# Designing a nanobody against immunity protein Imm1

The target is immunity protein Imm1 of a predicted polymorphic toxin system from Stackebrandtia albiflava.

Target sequence: MSFTVDAYFTGDTPVMVGAPEAMDALVETLTHQGVENRIAALYVRERPLNAVGVPDHEMYVAVDPRTGSGALRYMADGAWYSSGESVDRHSELWFCYMGEGTRFPGDSAVPLDTVRQAAREFLTSGGERPTNVRWQTSGI

Starting nanobody, numbered sequentially: QVQLVESGGGLVQPGGRLRLSCAASGFTDSIRLMQWYRQSPGTERELVAAIVSRTGSIDYGDSVKGRFTISRDNAKTTVYLEMNSLKPEDTATYYCSALTTSGLYWGRGTQVTVSS

This is the structural model for those sequences.
């Protein structure tokens, strides 16, 4: 059982990722992007489209190489955000997806290695919410 | 100035062999991942094979495992796809791609046709 992730972070053509080390290469590339491209949107190709013809799931992988951290958003039947060590839920983290600012809870930052492991697990599980991350539902 | 140039496509009978090449030139950024994709008319693009530049780790699409082999030269500027036991369903345009620190690049593709 192997899965393929379509990863979007720049332009309309995804990077297709079929193995954990290729996922690491994607995250590495993302850490070298400019501040306008700090999020990759991930979709498992083998999962069905929903009734309106779009993927039934999505994971955002956000990276901040300056701090060695990142954040995650998982969407399927609801929205889930990573829950990190930050204590100020009222602050905000912002990352750009193709130039568009995306808000994350202020306590959503996790180590970059946690982001890498979550991205690998997203691939190997076929798009399930990664288990190496504490998750929260946000009222943002 | 950045180019990926595929070669080696052609017409071959079922059970035959082909070797594709992809020459990368003009890259100033570090290449992280080199890949072969294919696409047939009326189908979605399919990942065929990938090699991670730093580690040499290799991945294959399920439909080609055991029949295709990806490799690269010592300079890591050319990747190859050795295709054995070719089937009619392998008929497609084969594309080379490179993921670099600046983004994703594609070649123009080379046609492979497997037909009796």
């Amino acid at each position: 059982m192997s899965f393929t992730v379509d990863a979007y972070f720049t332009g309309d053509t995804p990077v297709m990722v079929g193995a954990p080390e290729a996922m690491d290469a994607l995250v590495e590339t993302l850490t070298h992007q400019g501040v306008e491209n700090r999020i990759a949107a991930l979709y498992v190709r083998e999962r069905p489209l929903n009734a309106v013809g779009v993927p039934d799931h999505e994971m955002y992988v956000a990276v901040d190489p300056r701090t060695g951290s990142g954040a995650l958003r998982y969407m399927a039947d609801g929205a889930w955000y990573s829950s990190g060590e930050s204590v100020d839920r009222h602050s905000e983290l912002w990352f750009c997806y193709m130039g568009e600012g995306t808000r994350f809870p202020g306590d959503s930052a996790v180590p970059l290695d946690t982001v890498r492991q979550a991205a690998r697990e997203f691939l190997t599980s076929g798009g399930e919410r990664p288990t190496n991350v504490r998750w929260q539902t946000s009222g943002i | 100035q950045v180019q990926l140039v595929e070669s080696g496509g052609g017409l071959v009978q079922p059970g035959g062999r082909l070797r594709l090449s992809c020459a990368a030139s003009g890259f100033t950024d570090s290449i992280r991942l080199m890949q072969w994709y294919r696409q047939s008319p009326g189908t979605e693009r399919e990942l065929v094979a990938a090699i991670v530049s730093r580690t040499g780790s290799i991945d294959y699409g399920d439909s080609v495992k055991g029949r295709f082999t990806i490799s690269r030269d010592n300079a890591k500027t050319t990747v190859y796809l050795e295709m054995n036991s070719l089937k009619p369903e392998d008929t497609a345009t084969y594309y080379c791609s490179a993921l670099t620190t600046s983004g994703l690049y594609w070649g123009r593709g080379t046609q492979v046709t497997v037909s009796s």

All structures and binding outcomes here are computed rather than measured.

## Variant 1

Problem: What do L99F and S102D do in the nanobody's CDR3?

Solution: The variant scores far below the starting design and has no reliable pose. Leu99 packs against the target's Phe9, Val15 and Thr29, where a rigid aromatic ring may not fit. Ser102 only grazes target Gln33.

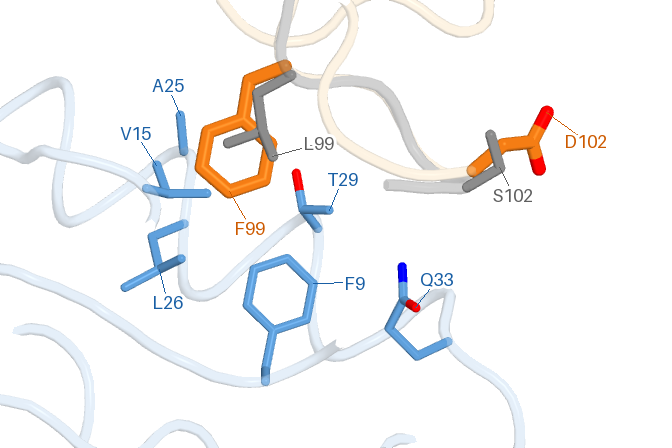
L99F and S102D near target Phe9, Thr29 and Gln33, with old side chains gray, new ones orange and target residues blue. Here and below, any dashes link polar atoms that lie close in one sampled model; the text goes by what most predictions agree on, which may be fewer bonds.

## Variant 2

Problem: How does Q35F in CDR1 fare with L99I?

Solution: They are predicted to impair binding severely, and placement becomes uncertain. Phenylalanine cannot reproduce Gln35's hydrogen bond to the backbone of target Met16, while isoleucine branches earlier than leucine and may pack differently.

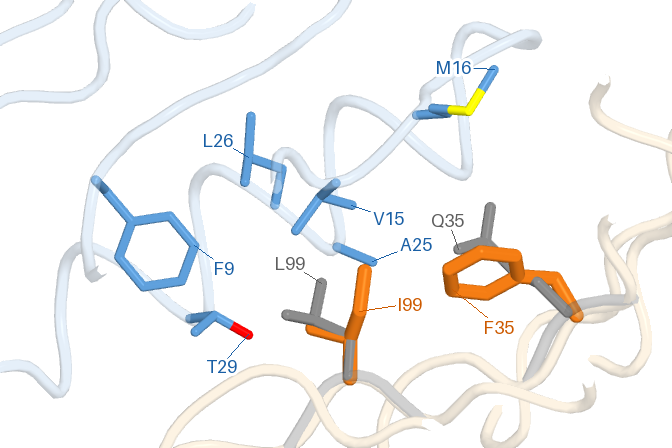
Q35F and L99I overlaid on the earlier pose, near target Met16 and Leu26.

## Variant 3

Problem: What follows from R32Q in CDR1 and V52H in CDR2?

Solution: The pair scores far below the running best, with no dependable pose. Neutral glutamine gives up Arg32's salt bridge to target Glu28. Histidine adds bulk where Val52 rests against target Glu21. Either could matter.

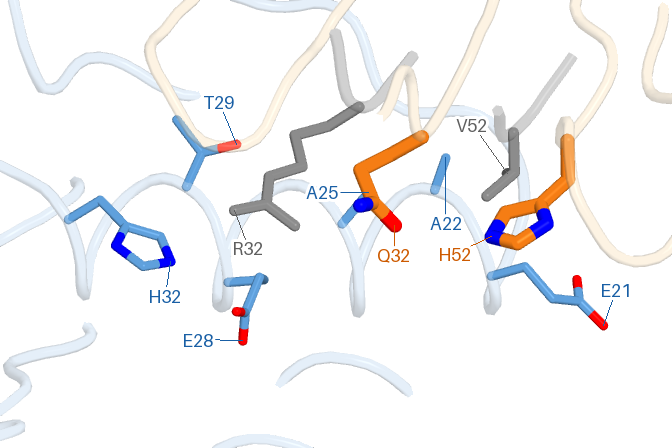
R32Q and V52H near target Glu21 and Glu28.

## Variant 4

Problem: What is the effect of L99V and L104Y in CDR3?

Solution: Predicted binding is greatly impaired, and no convincing complex forms. Both original leucines touch target Val15. Valine may be too short to fill Leu99's space, and tyrosine too large for Leu104's.

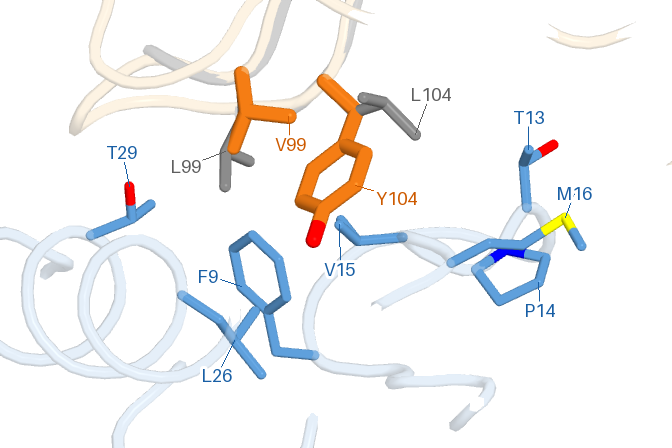
L99V and L104Y overlaid on the earlier pose, near target Phe9 and Val15.

## Variant 5

Problem: How do S57H and D59L in CDR2 combine with G103W in CDR3?

Solution: This variant scores below the running best, its pose unresolved. Ser57 hydrogen-bonds to target Glu21, Asp59 lies against target Gly18 and Ala19, and Gly103 skims target Phe9 and Gln33. The larger replacements may crowd these sites.

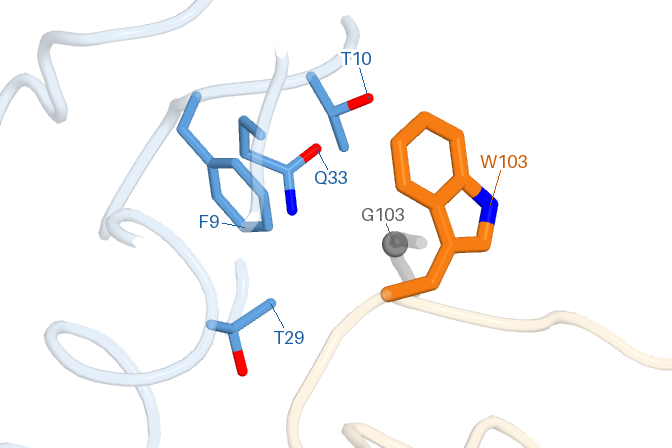
G103W near target Phe9 and Gln33.

## Variant 6

Problem: What happens with L33F in CDR1, plus L99K and T101F?

Solution: Together they are predicted to impair binding heavily, leaving no trustworthy pose. Lysine brings charge to Leu99's largely hydrophobic site. Aromatic rings may also overfill the spots where Leu33 meets target Ala22 and Thr101 meets target His32.

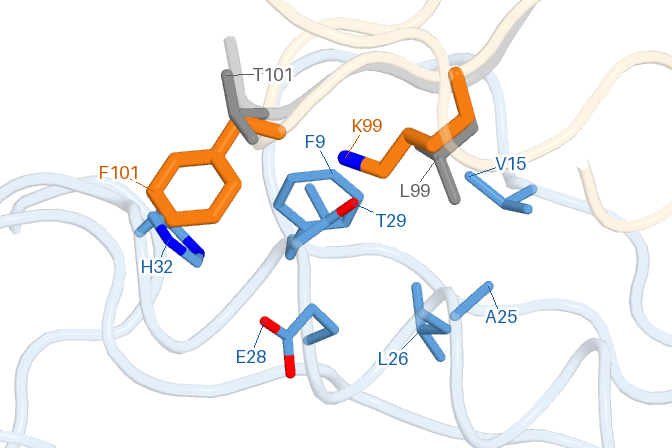
L99K and T101F overlaid on the earlier pose, near target Phe9 and His32.

## Variant 7

Problem: How does T55S in CDR2 do alongside L99R?

Solution: The result scores far below the running best and cannot be placed reliably. Serine retains the hydroxyl with which Thr55 bonds to target Glu21, so arginine's charge and length at position 99 are the likelier cause.

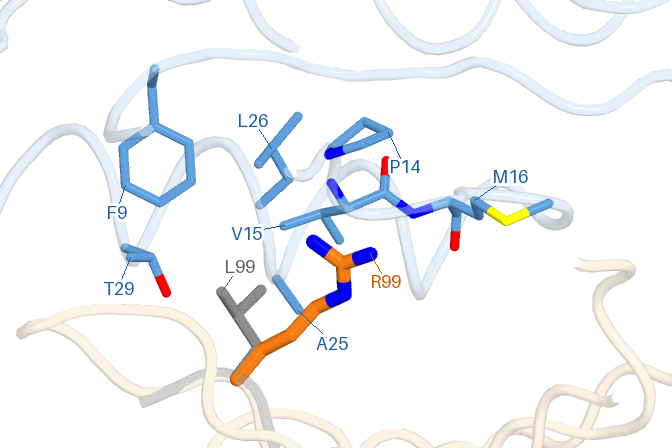
L99R overlaid on the earlier pose, near target Phe9, Val15 and Leu26.

## Variant 8

Problem: What comes of L99K, T101V and L104F, all in CDR3?

Solution: They are predicted to impair binding sharply, with no settled pose. Valine nearly matches Thr101's shape and could keep its backbone bond to target Gln33. Suspicion falls more on Lys99, shared with variant 6, though Phe104's bulk may contribute.

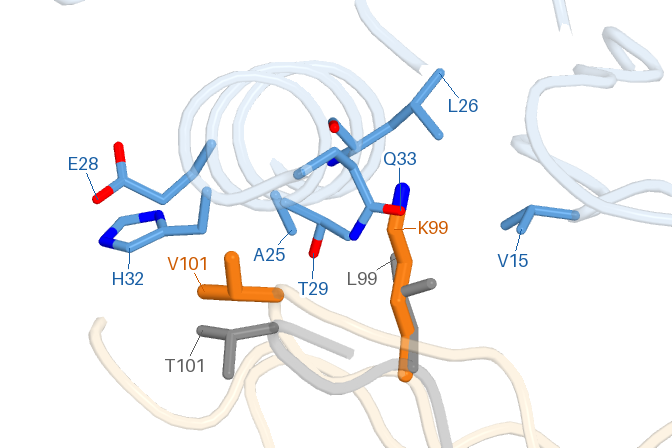
L99K and T101V overlaid on the earlier pose, near target Leu26, His32 and Gln33.

## Variant 9

Problem: What do R32N and L104N do?

Solution: They are predicted to improve binding greatly, and the variant becomes the running best. Arg32's salt bridge to target Glu28 gives way to Asn32 packing against target Ala25 and hydrogen-bonding to Thr29. Asn104 touches target Val15 as leucine did. A short polar residue at 32 may sit more snugly against the helix, although neither replacement is tested alone.

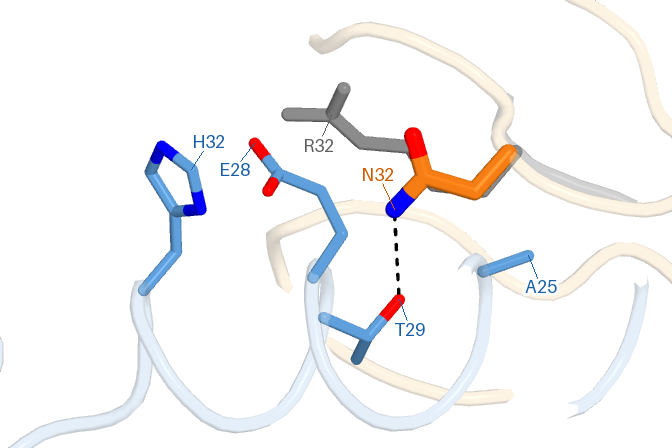
R32N near target Ala25, Glu28 and Thr29.

## Variant 10

Problem: How does the new running best respond to N32I and V52A?

Solution: The variant scores far below it and lacks a credible pose. Isoleucine cannot make Asn32's hydrogen bond to target Thr29, and alanine probably loses some of Val52's packing against target Glu21 and Ala22.

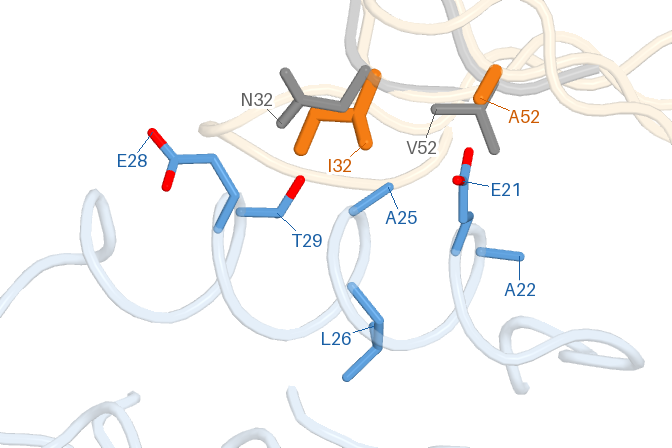
N32I and V52A overlaid on the earlier pose, near target Glu21, Ala22 and Thr29.

## Variant 11

Problem: What results from L33Y, V52D and N104I?

Solution: Binding is predicted to be badly impaired, with placement in doubt. Asp52 may repel target Glu21, and tyrosine may crowd target Ala22, which Leu33 touches. Ile104 replaces a polar neighbor of target Val15 with a hydrophobic one, to unknown effect.

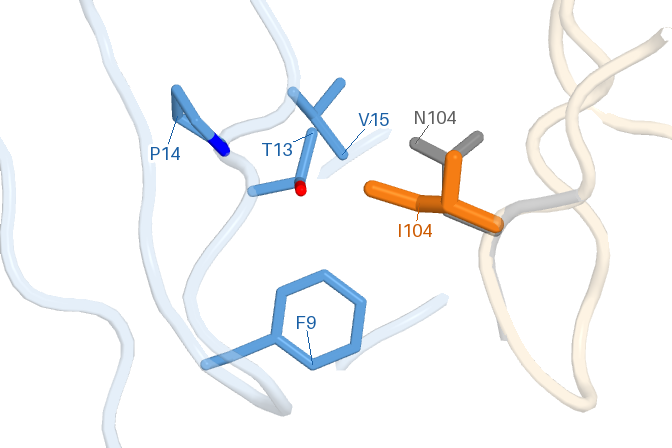
N104I overlaid on the earlier pose, near target Pro14 and Val15.

## Variant 12

Problem: What difference do L33I and S102N make?

Solution: The pair scores far below the running best, without a firm pose. Isoleucine's branching may disturb Leu33's fit against target Ala22, and Ser102 hardly reaches target Gln33. These contacts do not readily explain so large a drop.

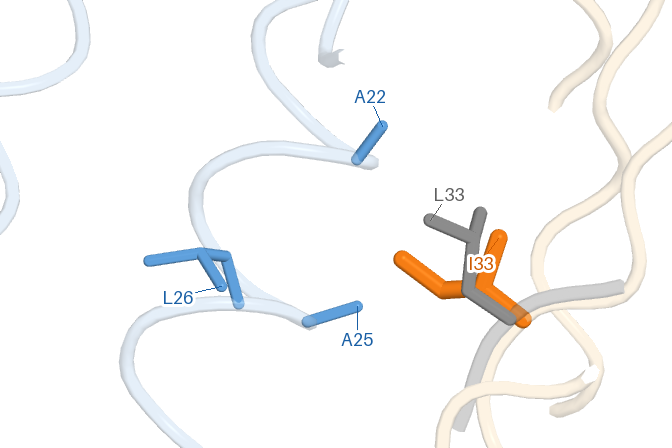
L33I overlaid on the earlier pose, near target Ala22, Ala25 and Leu26.

## Variant 13

Problem: How do T55S, T101S and N104L fare together?

Solution: This variant scores above the running best and takes its place. Ser55 keeps the hydrogen bond to target Glu21 but loses threonine's packing there. Ser101 still lies against target His32 and bonds through its backbone to Gln33. The restored Leu104 touches target Val15, which may prefer a hydrophobic partner, but such similar contacts leave the gain unexplained.

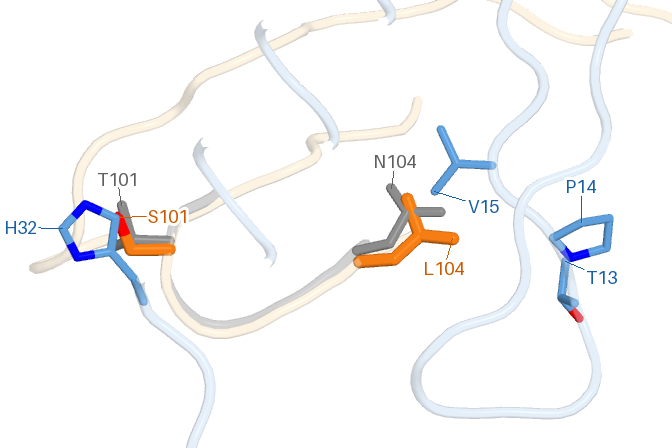
T101S and N104L near target Val15 and His32.

## Variant 14

Problem: What happens when L99F accompanies L104I?

Solution: They are predicted to impair binding severely, and the pose becomes unreliable. Leu99 now nestles among the target's Phe9, Leu26 and Thr29, and Leu104 against Val15. Both replacements are hydrophobic, suggesting that shape matters too.

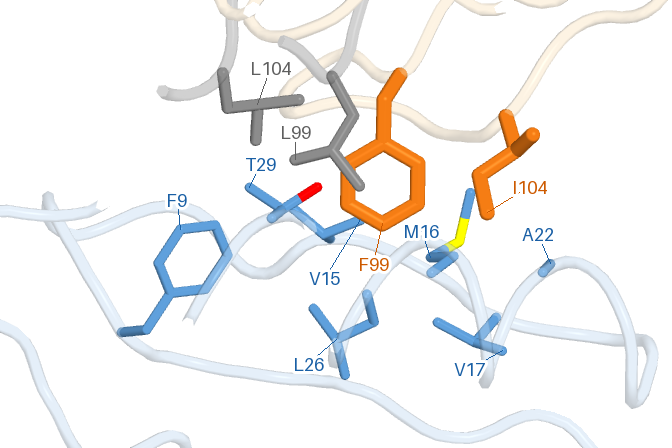
L99F and L104I near target Phe9, Val15 and Leu26.

## Variant 15

Problem: What is the outcome of V52Y, S55R and S102P?

Solution: The variant scores far below the running best, with no clear binding position. Arginine could pair with target Glu21, but it and tyrosine may crowd the space that Ser55 and Val52 occupy beside that residue. Proline could also distort CDR3.

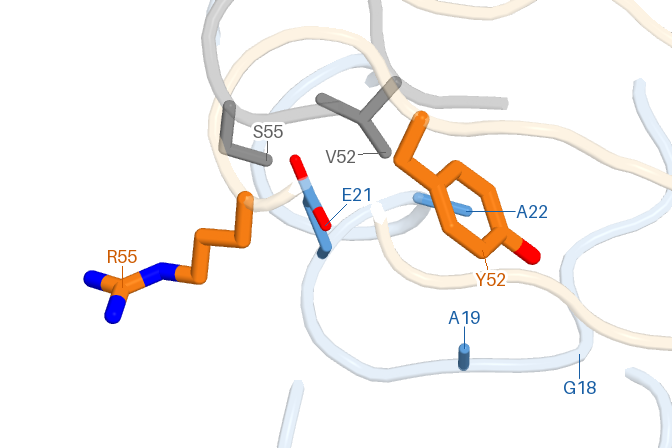
V52Y and S55R near target Ala19, Glu21 and Ala22.

## Variant 16

Problem: How does V52Y perform with L104Q?

Solution: The pair is predicted to impair binding greatly, though a pose is retained. Tyr52 packs against target Glu21 and Ala25, whereas valine touched Glu21 and Ala22. Gln104 still meets target Val15. Elsewhere, Asn32 loses its packing on target Ala25, and Asp62 its hydrogen bond to target Ser2, so the larger ring may be shifting the nanobody.

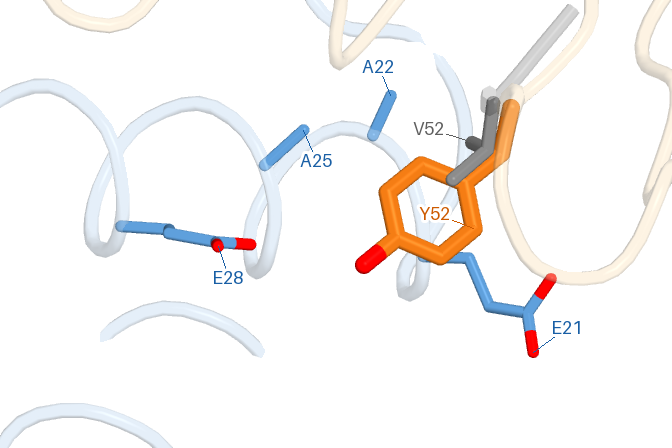
V52Y near target Glu21, Ala22 and Ala25.

## What the target wants

The best design is variant 13, which scores far above the start and has a confidently predicted interface. It carries R32N, T55S and T101S, with leucine back at 104.

Final nanobody: QVQLVESGGGLVQPGGRLRLSCAASGFTDSINLMQWYRQSPGTERELVAAIVSRSGSIDYGDSVKGRFTISRDNAKTTVYLEMNSLKPEDTATYYCSALTSSGLYWGRGTQVTVSS

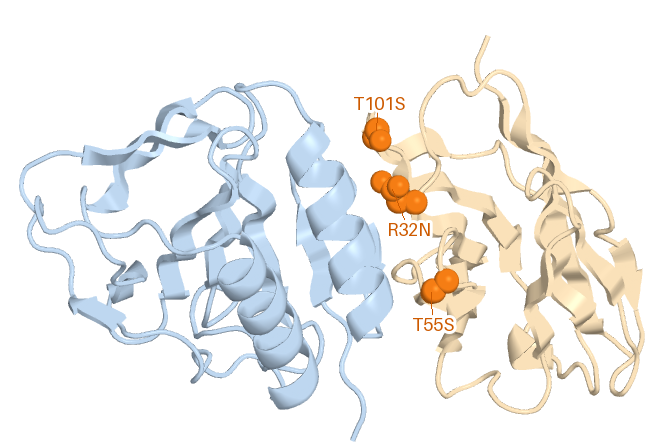
The final complex, with the target pale blue, the nanobody pale orange and side chains that differ from the start as orange spheres.

Along the target's helix, the predictions favor compact side chains: Asn32 against Ala25 and Thr29, Leu33 against Ala22, Val52 against Glu21 and Ala22, and the hydroxyls of Ser55 and Ser57 bonding to Glu21.

In CDR3, they favor Leu99 among the target's Phe9, Leu26 and Thr29, and a small residue at 101 beside His32. The backbones of Thr100 and Ser101 bond to target Thr29 and Gln33. Both leucine and asparagine at 104 appear in improved designs, touching target Val15.

The modelled interface also keeps polar Gln35 and framework Tyr37 bonded to the backbone of target Met16. From the framework, Leu47 and Trp106 pack against target Met16 and Thr13, and Glu44 forms a salt bridge with target Arg45.

The predictions disfavor charge or a different shape at 99, aromatic rings at 33 and 52, and acid beside target Glu21. Every variant that replaces Leu33, Val52 or Leu99 scores far below the running best, though each carries other replacements, so individual effects remain inferences.